# A helical minibinder against a Sphingomonadaceae peptidase

The target was a peptidase from Sphingomonadaceae, or possibly one domain of it.

Target sequence: MPEAYELTAPDGMAIDQDLLAEATPVFKELGLSNDQANTILPVAKSLMDKTRDATVQGMIDAGNQQRKAWLDEAKADAEIGGNNWDGSLHNAAKALDALGHPEGSPFRQALNETGFGNHPEFIRIFAGLGARIGEDGDFVRADAGAKVDVPLEKRLYPND

The site was a mostly helical surface, with hydrophobic residues such as F107, L111, F116, F122, I125, F126 and L129 bordered by H101, H119, E113 and E121. The 92-residue binder met it with helices 3 and 4.

Starting binder: SESLAEELFEAIQNDDEQAEEVLQKLVKAAGDNKQGKRIVKLLRILLPELRDVKNQIEENGGYSDEAVERIVSIAVIARVMVEILIEAIDSN

All structures and binding changes were computed, not measured, with the changes reflecting how a predictive model rated each variant's interface. Each mutant was made from, and compared with, the current lead, meaning the best design up to that point. Every substitution was in the binder.

## Helices 3 and 4 around target F116

With L46→F and I86→V, the complex was predicted to be more stable than that of the starting design. Binder residue 46 lay against target F116 both before and after, and an aromatic ring may have offered that phenylalanine a broader surface. Residue 86 made no steady contact in either form. The pose shifted, bringing binder L42 against target E121 and moving binder M81 from target F126 to F107. Neither substitution was tested alone, and both were carried forward.

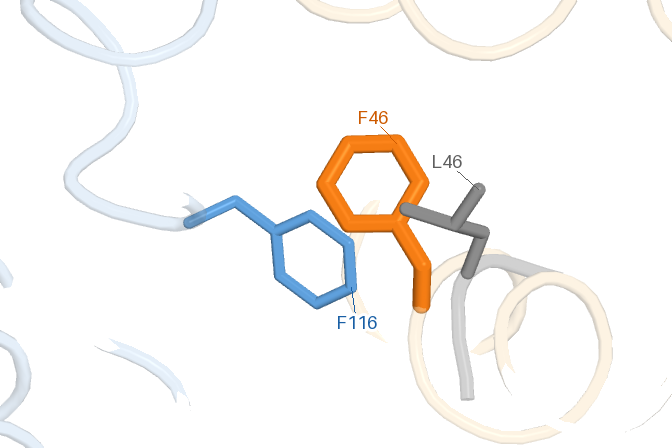
L46→F beside target F116, with the old side chain in gray, the new one in orange and target residues in blue. Only one of the repeated predictions is pictured each time, with dashes for its possible hydrogen bonds; only those that persist from model to model count as bonds in the text.

The mutant with E49→D and I77→L was expected to bind far less avidly than the current lead, and no reliable pose emerged. Binder E49 had rested on target W70, while I77 had sat among target F107, A110, L111, T114 and F116. Aspartate has a shorter reach than glutamate, and leucine branches farther from the backbone than isoleucine. A poor fit in the close surroundings of residue 77 was a plausible cause, but the two effects could not be separated.

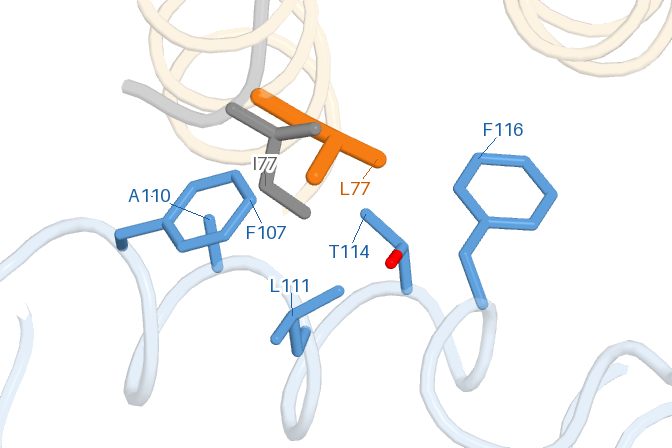
I77→L among target F107, A110, L111, T114 and F116.

Relative to the current lead, L42→M with R70→A greatly weakened the predicted association, leaving the binder's placement uncertain. Binder L42 had touched target E121, F122 and I125, and a longer, more flexible methionine may have filled that space less well. Binder R70 had been near target R67, so alanine removed a possible repulsion between positive charges. Any such relief was not enough to save the pair.

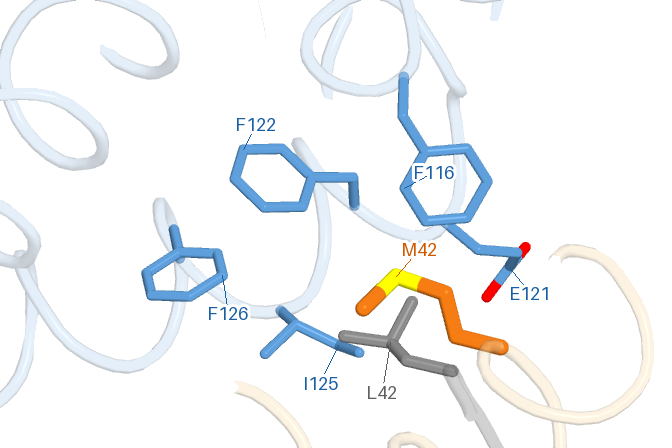
L42→M near target F116, E121, F122, I125 and F126.

Adding I45→Y and I74→N made the modelled complex much less stable, with no dependable pose. Binder I45 had leaned on target H119 and E121, and I74 had only grazed target T114. Tyrosine may have been too bulky at 45, while asparagine put a polar group that favors helices poorly into helix 4. Either could have been responsible.

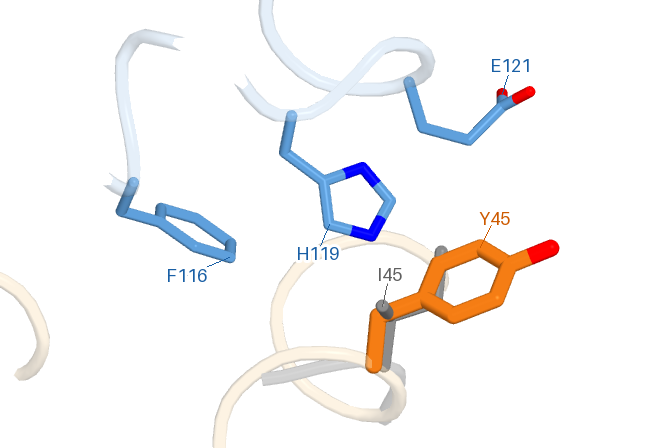
I45→Y beside target F116, H119 and E121.

A binder carrying I45→Y and F46→Y was predicted to hold the target far less avidly than the current lead. It too lacked a trustworthy pose. Binder F46 had lain on target F116, where an added hydroxyl might have found no hydrogen-bond partner. Tyrosine at 45 was common to this mutant and the previous one, which cast suspicion on it without isolating it.

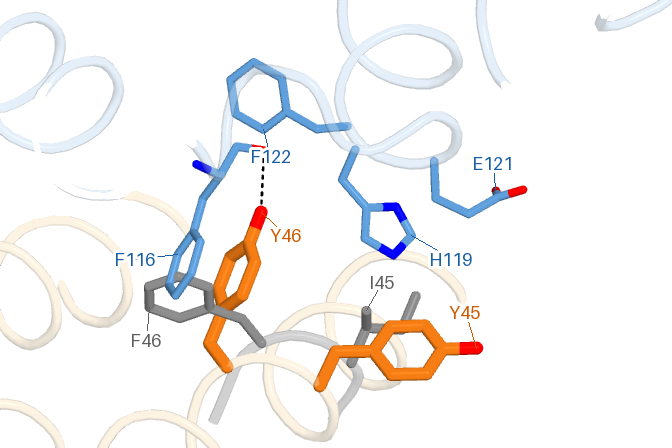
F46→Y and I45→Y near target F116, H119, E121 and F122.

## The rim and target A110

Together, N60→T and S73→G weakened the computed association. Binder residue 60 stayed against target T55. Binder S73 had fitted against target A110, whereas glycine merely brushed A110 and T114. Glycine has no side chain to pack and tends to loosen helices, so it was the likelier cause, though it was not tested alone. New contacts from binder E66 to target I60 and from binder M81 to target F126 did not make up the difference.

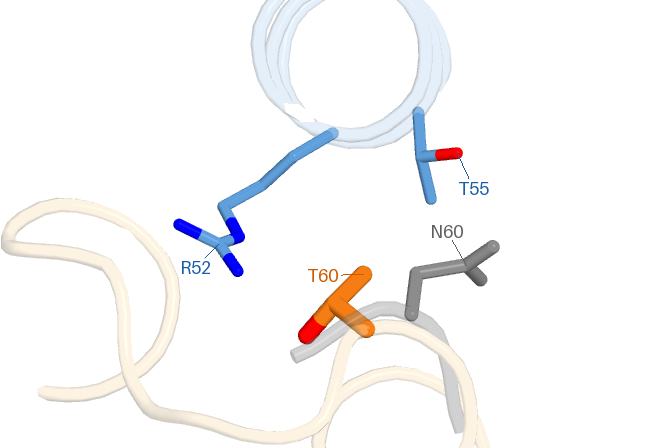
N60→T near target R52 and T55.

With K41→R, the complex was predicted to be about as stable as before. Binder K41 had both lain against target E121 and formed a salt bridge with it. Arginine kept the salt bridge but not the packing. Either positive side chain apparently served in this pose, and the current lead kept its lysine.

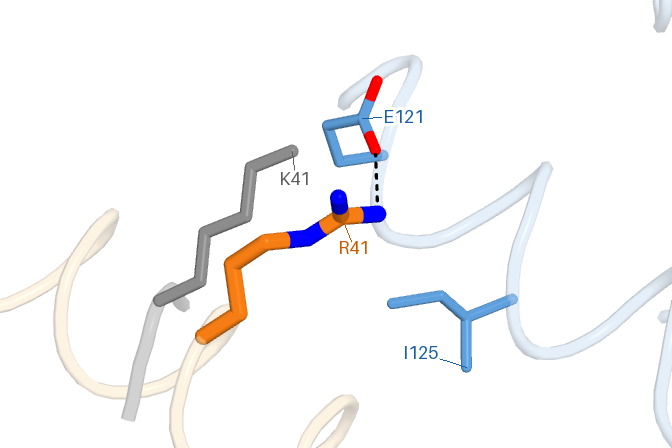
K41→R near target E121 and I125.

The I45→A mutant was expected to bind much less avidly than the current lead, and the model could not place it with confidence. Alanine removed most of the side chain that had met target H119 and E121. As this was a single substitution, it suggested that this version of the binder relied on that packing to settle on the target.

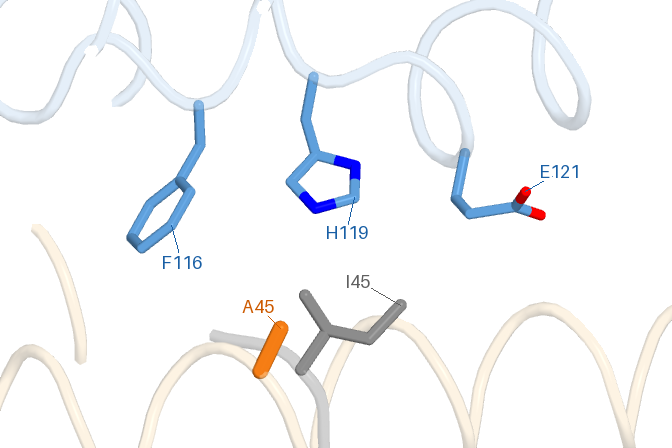
I45→A beside target F116, H119 and E121.

S73→E sharply weakened the predicted association and gave no convincing pose. Binder S73 had sat directly against target A110, with target E113 nearby. Glutamate probably crowded that space and brought a negative charge close to another. Taken with the glycine mutant, this suggested that position 73 suited a small side chain, though perhaps not the absence of one.

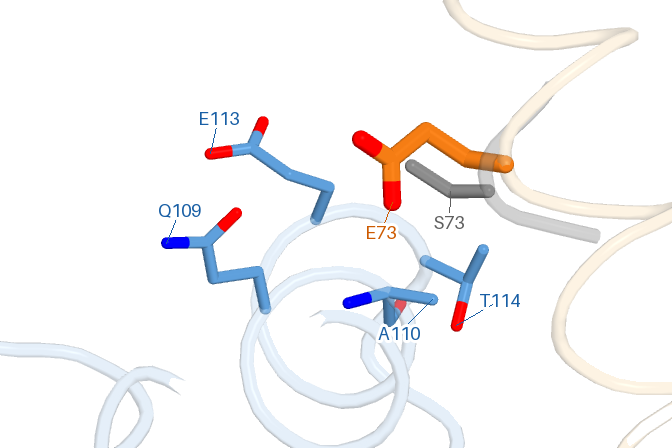
S73→E near target Q109, A110, E113 and T114.

## Helix 3 along target I125 and L129

With R38→S, the modelled complex became more stable. Binder R38 had lain across target I125, which serine hardly reached, but binder I84 and S91 both gained contact with target F139. Removing a long, charged side chain from beside a hydrophobic residue may have let the surfaces settle together elsewhere. The substitution was carried forward.

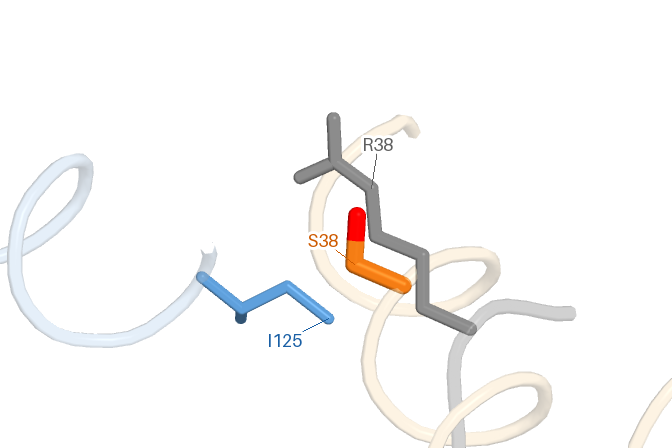
R38→S beside target I125.

The mutant with I45→A and I84→V was predicted to bind far less avidly than the current lead, and its pose was unresolved. Binder I45 had still been touching target H119 and E121, and I84 had reached target L99, F126 and F139. Both substitutions took away hydrophobic bulk. Since I45→A had already fared badly alone, the result said little about valine at 84.

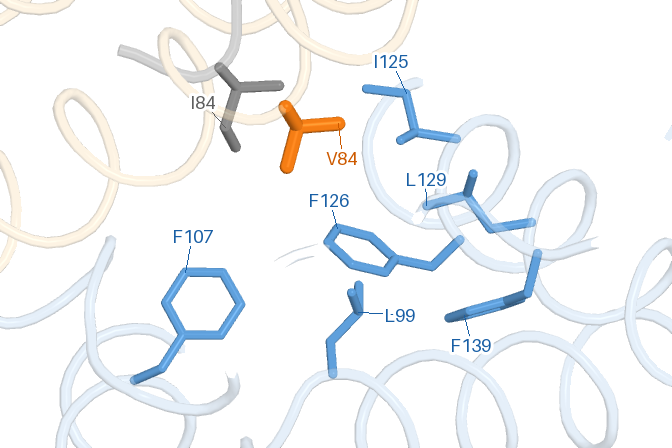
I84→V among target L99, F107, I125, F126, L129 and F139.

Relative to the current lead, Q35→I with I45→A strengthened the predicted association. Binder Q35 had touched target L129 and F139, while isoleucine met L129 and R132. A45 kept contact with target H119 but not E121. The pose shifted: binder K34 formed a salt bridge with target E79, S38 hydrogen-bonded to target E121, and I39 reached target I125. Binder K41 lost its salt bridge to E121, and L42 left E121 and F126.

Both substitutions were carried forward. Alanine at 45 had fared badly twice, so its effect evidently depended on its surroundings. A hydrophobic residue against target L129 may have anchored helix 3 in a position that needed less bulk at 45, although Q35→I was never tested alone.

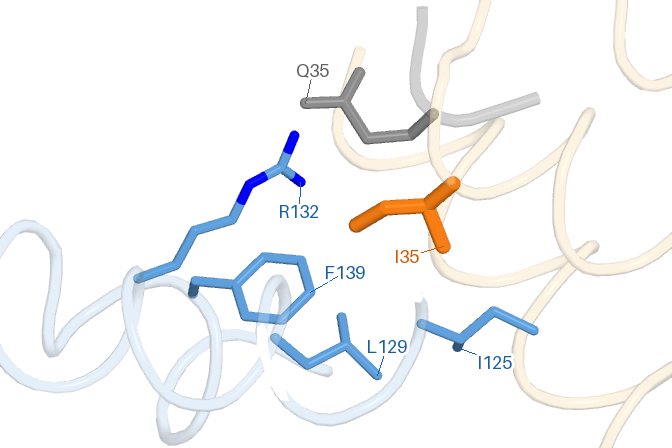
Q35→I near target I125, L129, R132 and F139.

## Target E121 and positions outside the interface

With K41→R and Y63→L, the complex was predicted to be less stable. Binder K41 had by then only rested against target E121. Arginine restored the salt bridge but also came near the like-charged target R124. Binder residue 63, in a loop, had no steady target contact before or after. The pose shifted, and binder A45 lost touch with target H119.

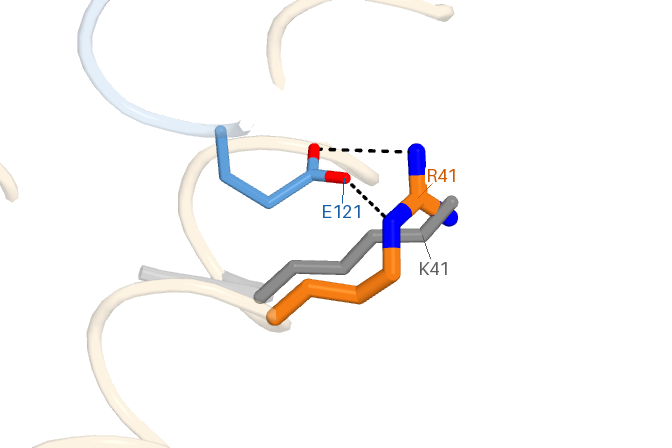
K41→R beside target E121.

The binder with Y63→L alone was also expected to bind less avidly than the current lead. Again the pose moved and binder A45 parted from target H119, so arginine at 41 was not needed to explain the previous result. Residue 63 made no lasting contact that could account for the loss. The tyrosine may have supported the loop between helices 3 and 4, and with it their alignment.

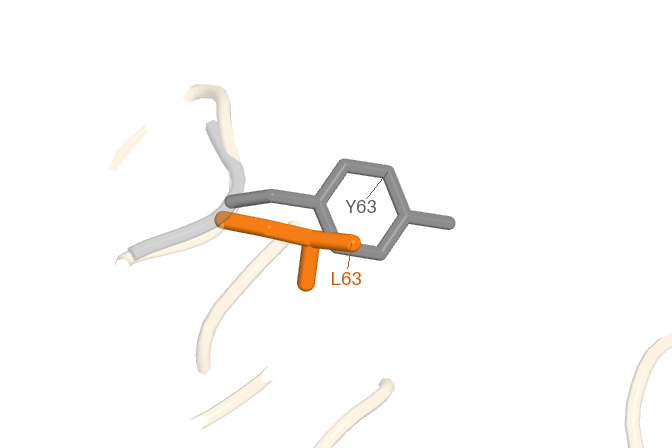
Y63→L, with no target residue close enough to be drawn.

L4→F left the computed association essentially unchanged. Binder residue 4, in helix 1, had no steady contact with the target as either leucine or phenylalanine. The larger side chain was apparently tolerated but added nothing, and it was not kept.

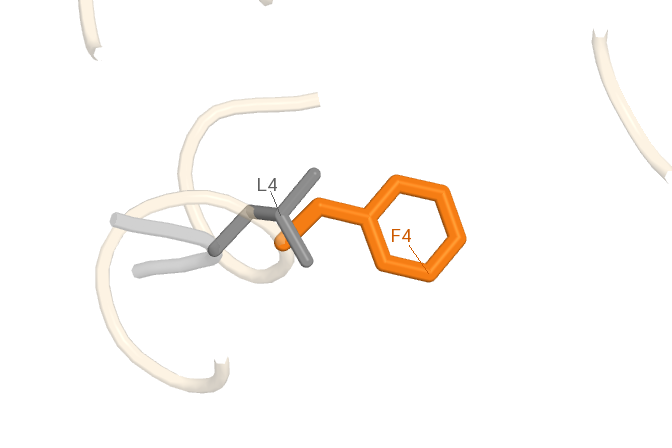
L4→F, with the old binder laid onto the new pose and no target residue close enough to be drawn.

## The hydrophobic faces of helices 3 and 4

With I35→M and F46→L, the modelled complex was about as stable as before. Binder residue 35 kept target L129 and exchanged R132 for I125, while residue 46 stayed on target F116. In a shifted pose, binder A45 moved from target H119 to F116, and L42 lost target I125. Both positions seemed to accept another hydrophobic residue, though opposing effects could have cancelled. The current lead was retained.

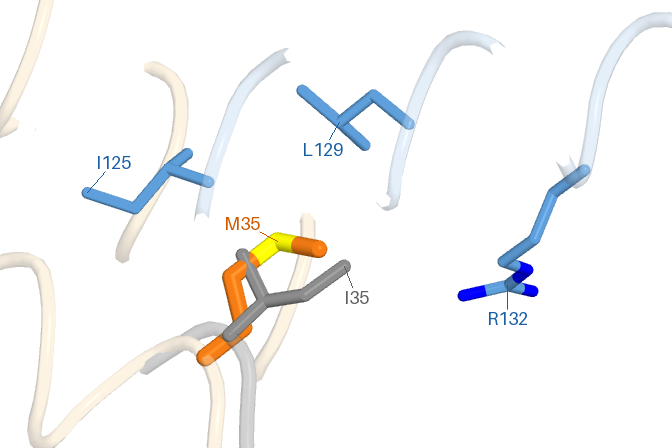
I35→M near target I125, L129 and R132.

The I74→L mutant was predicted to bind more avidly than the current lead. Binder I74 had only skimmed target T114 and F116, whereas leucine packed against both. As the pose adjusted, binder A45 gained contact with F116 and I77 gave it up. Leucine has the same volume as isoleucine, but carries its branch farther out and suits helices better, which probably helped it close the gap. The substitution was carried forward.

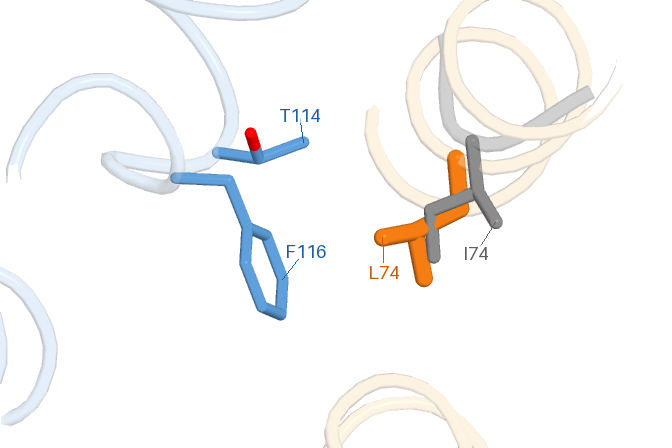
I74→L against target T114 and F116.

V76→I made no appreciable difference to the predicted association. Binder residue 76 lay against target A110 in both forms, and the extra carbon found no new partner. Valine appeared sufficient and was kept.

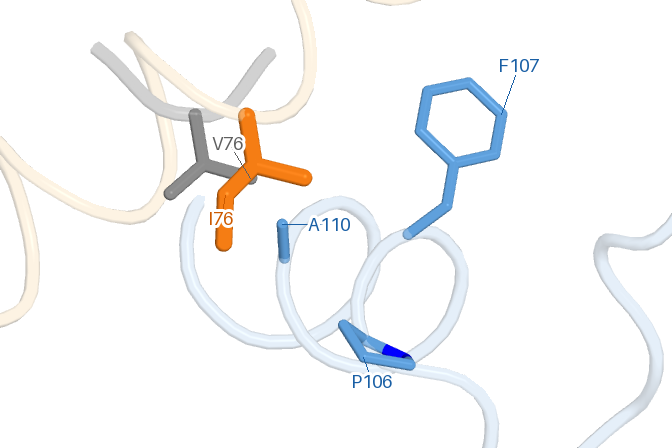
V76→I near target P106, F107 and A110.

## The resulting complex

The best design overall was the I74→L mutant, which differed from the start by Q35→I, R38→S, I45→A, L46→F, I74→L and I86→V. It was predicted to bind far better than the starting design, and its interface was modelled with confidence.

Final binder: SESLAEELFEAIQNDDEQAEEVLQKLVKAAGDNKIGKSIVKLLRAFLPELRDVKNQIEENGGYSDEAVERIVSLAVIARVMVEILVEAIDSN

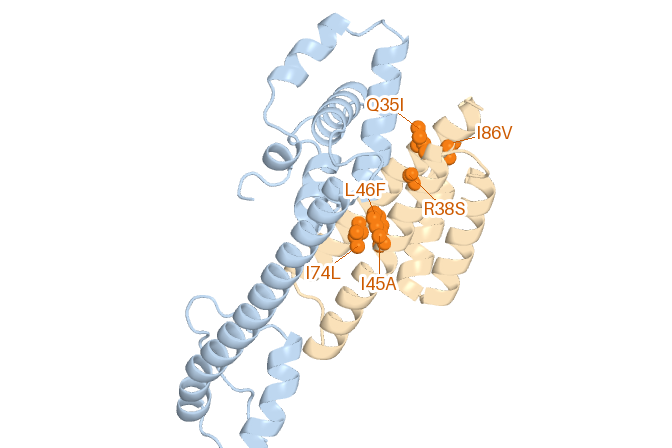
The whole final complex, with the target in pale blue, the binder in pale orange and the side chains that differ from the start as orange spheres.

## What the target wants

The predictions favored a hydrophobic face spread over two helices. Binder L42, A45, F46, E49 and L74 surrounded target F116, with leucine preferred to isoleucine at 74. Binder I77 sat among target F107, A110, L111 and T114, while V80, M81 and I84 covered the stretch formed by target H101, F107, I125 and F126. Binder I35 and I39 extended the face to target L129 and I125. Positions 35, 46 and 76 appeared to allow some choice among hydrophobic side chains.

Small residues suited binder positions 38 and 73, where serines met target E121 and A110 respectively. Alanine at 45 was favored only in designs that also had S38 and a hydrophobic residue at 35. At the rim, binder K34 paired with target E79, but arginine at 41 brought no predicted gain.

The predictions argued against glutamate at binder position 73 and against replacing the loop residue Y63 with leucine, even though it made no steady target contact. Tyrosine at 45 or 46, glycine at 73, asparagine at 74, and even conservative changes at 42, 49, 77 and 84 also called for caution, although each was seen only alongside another substitution.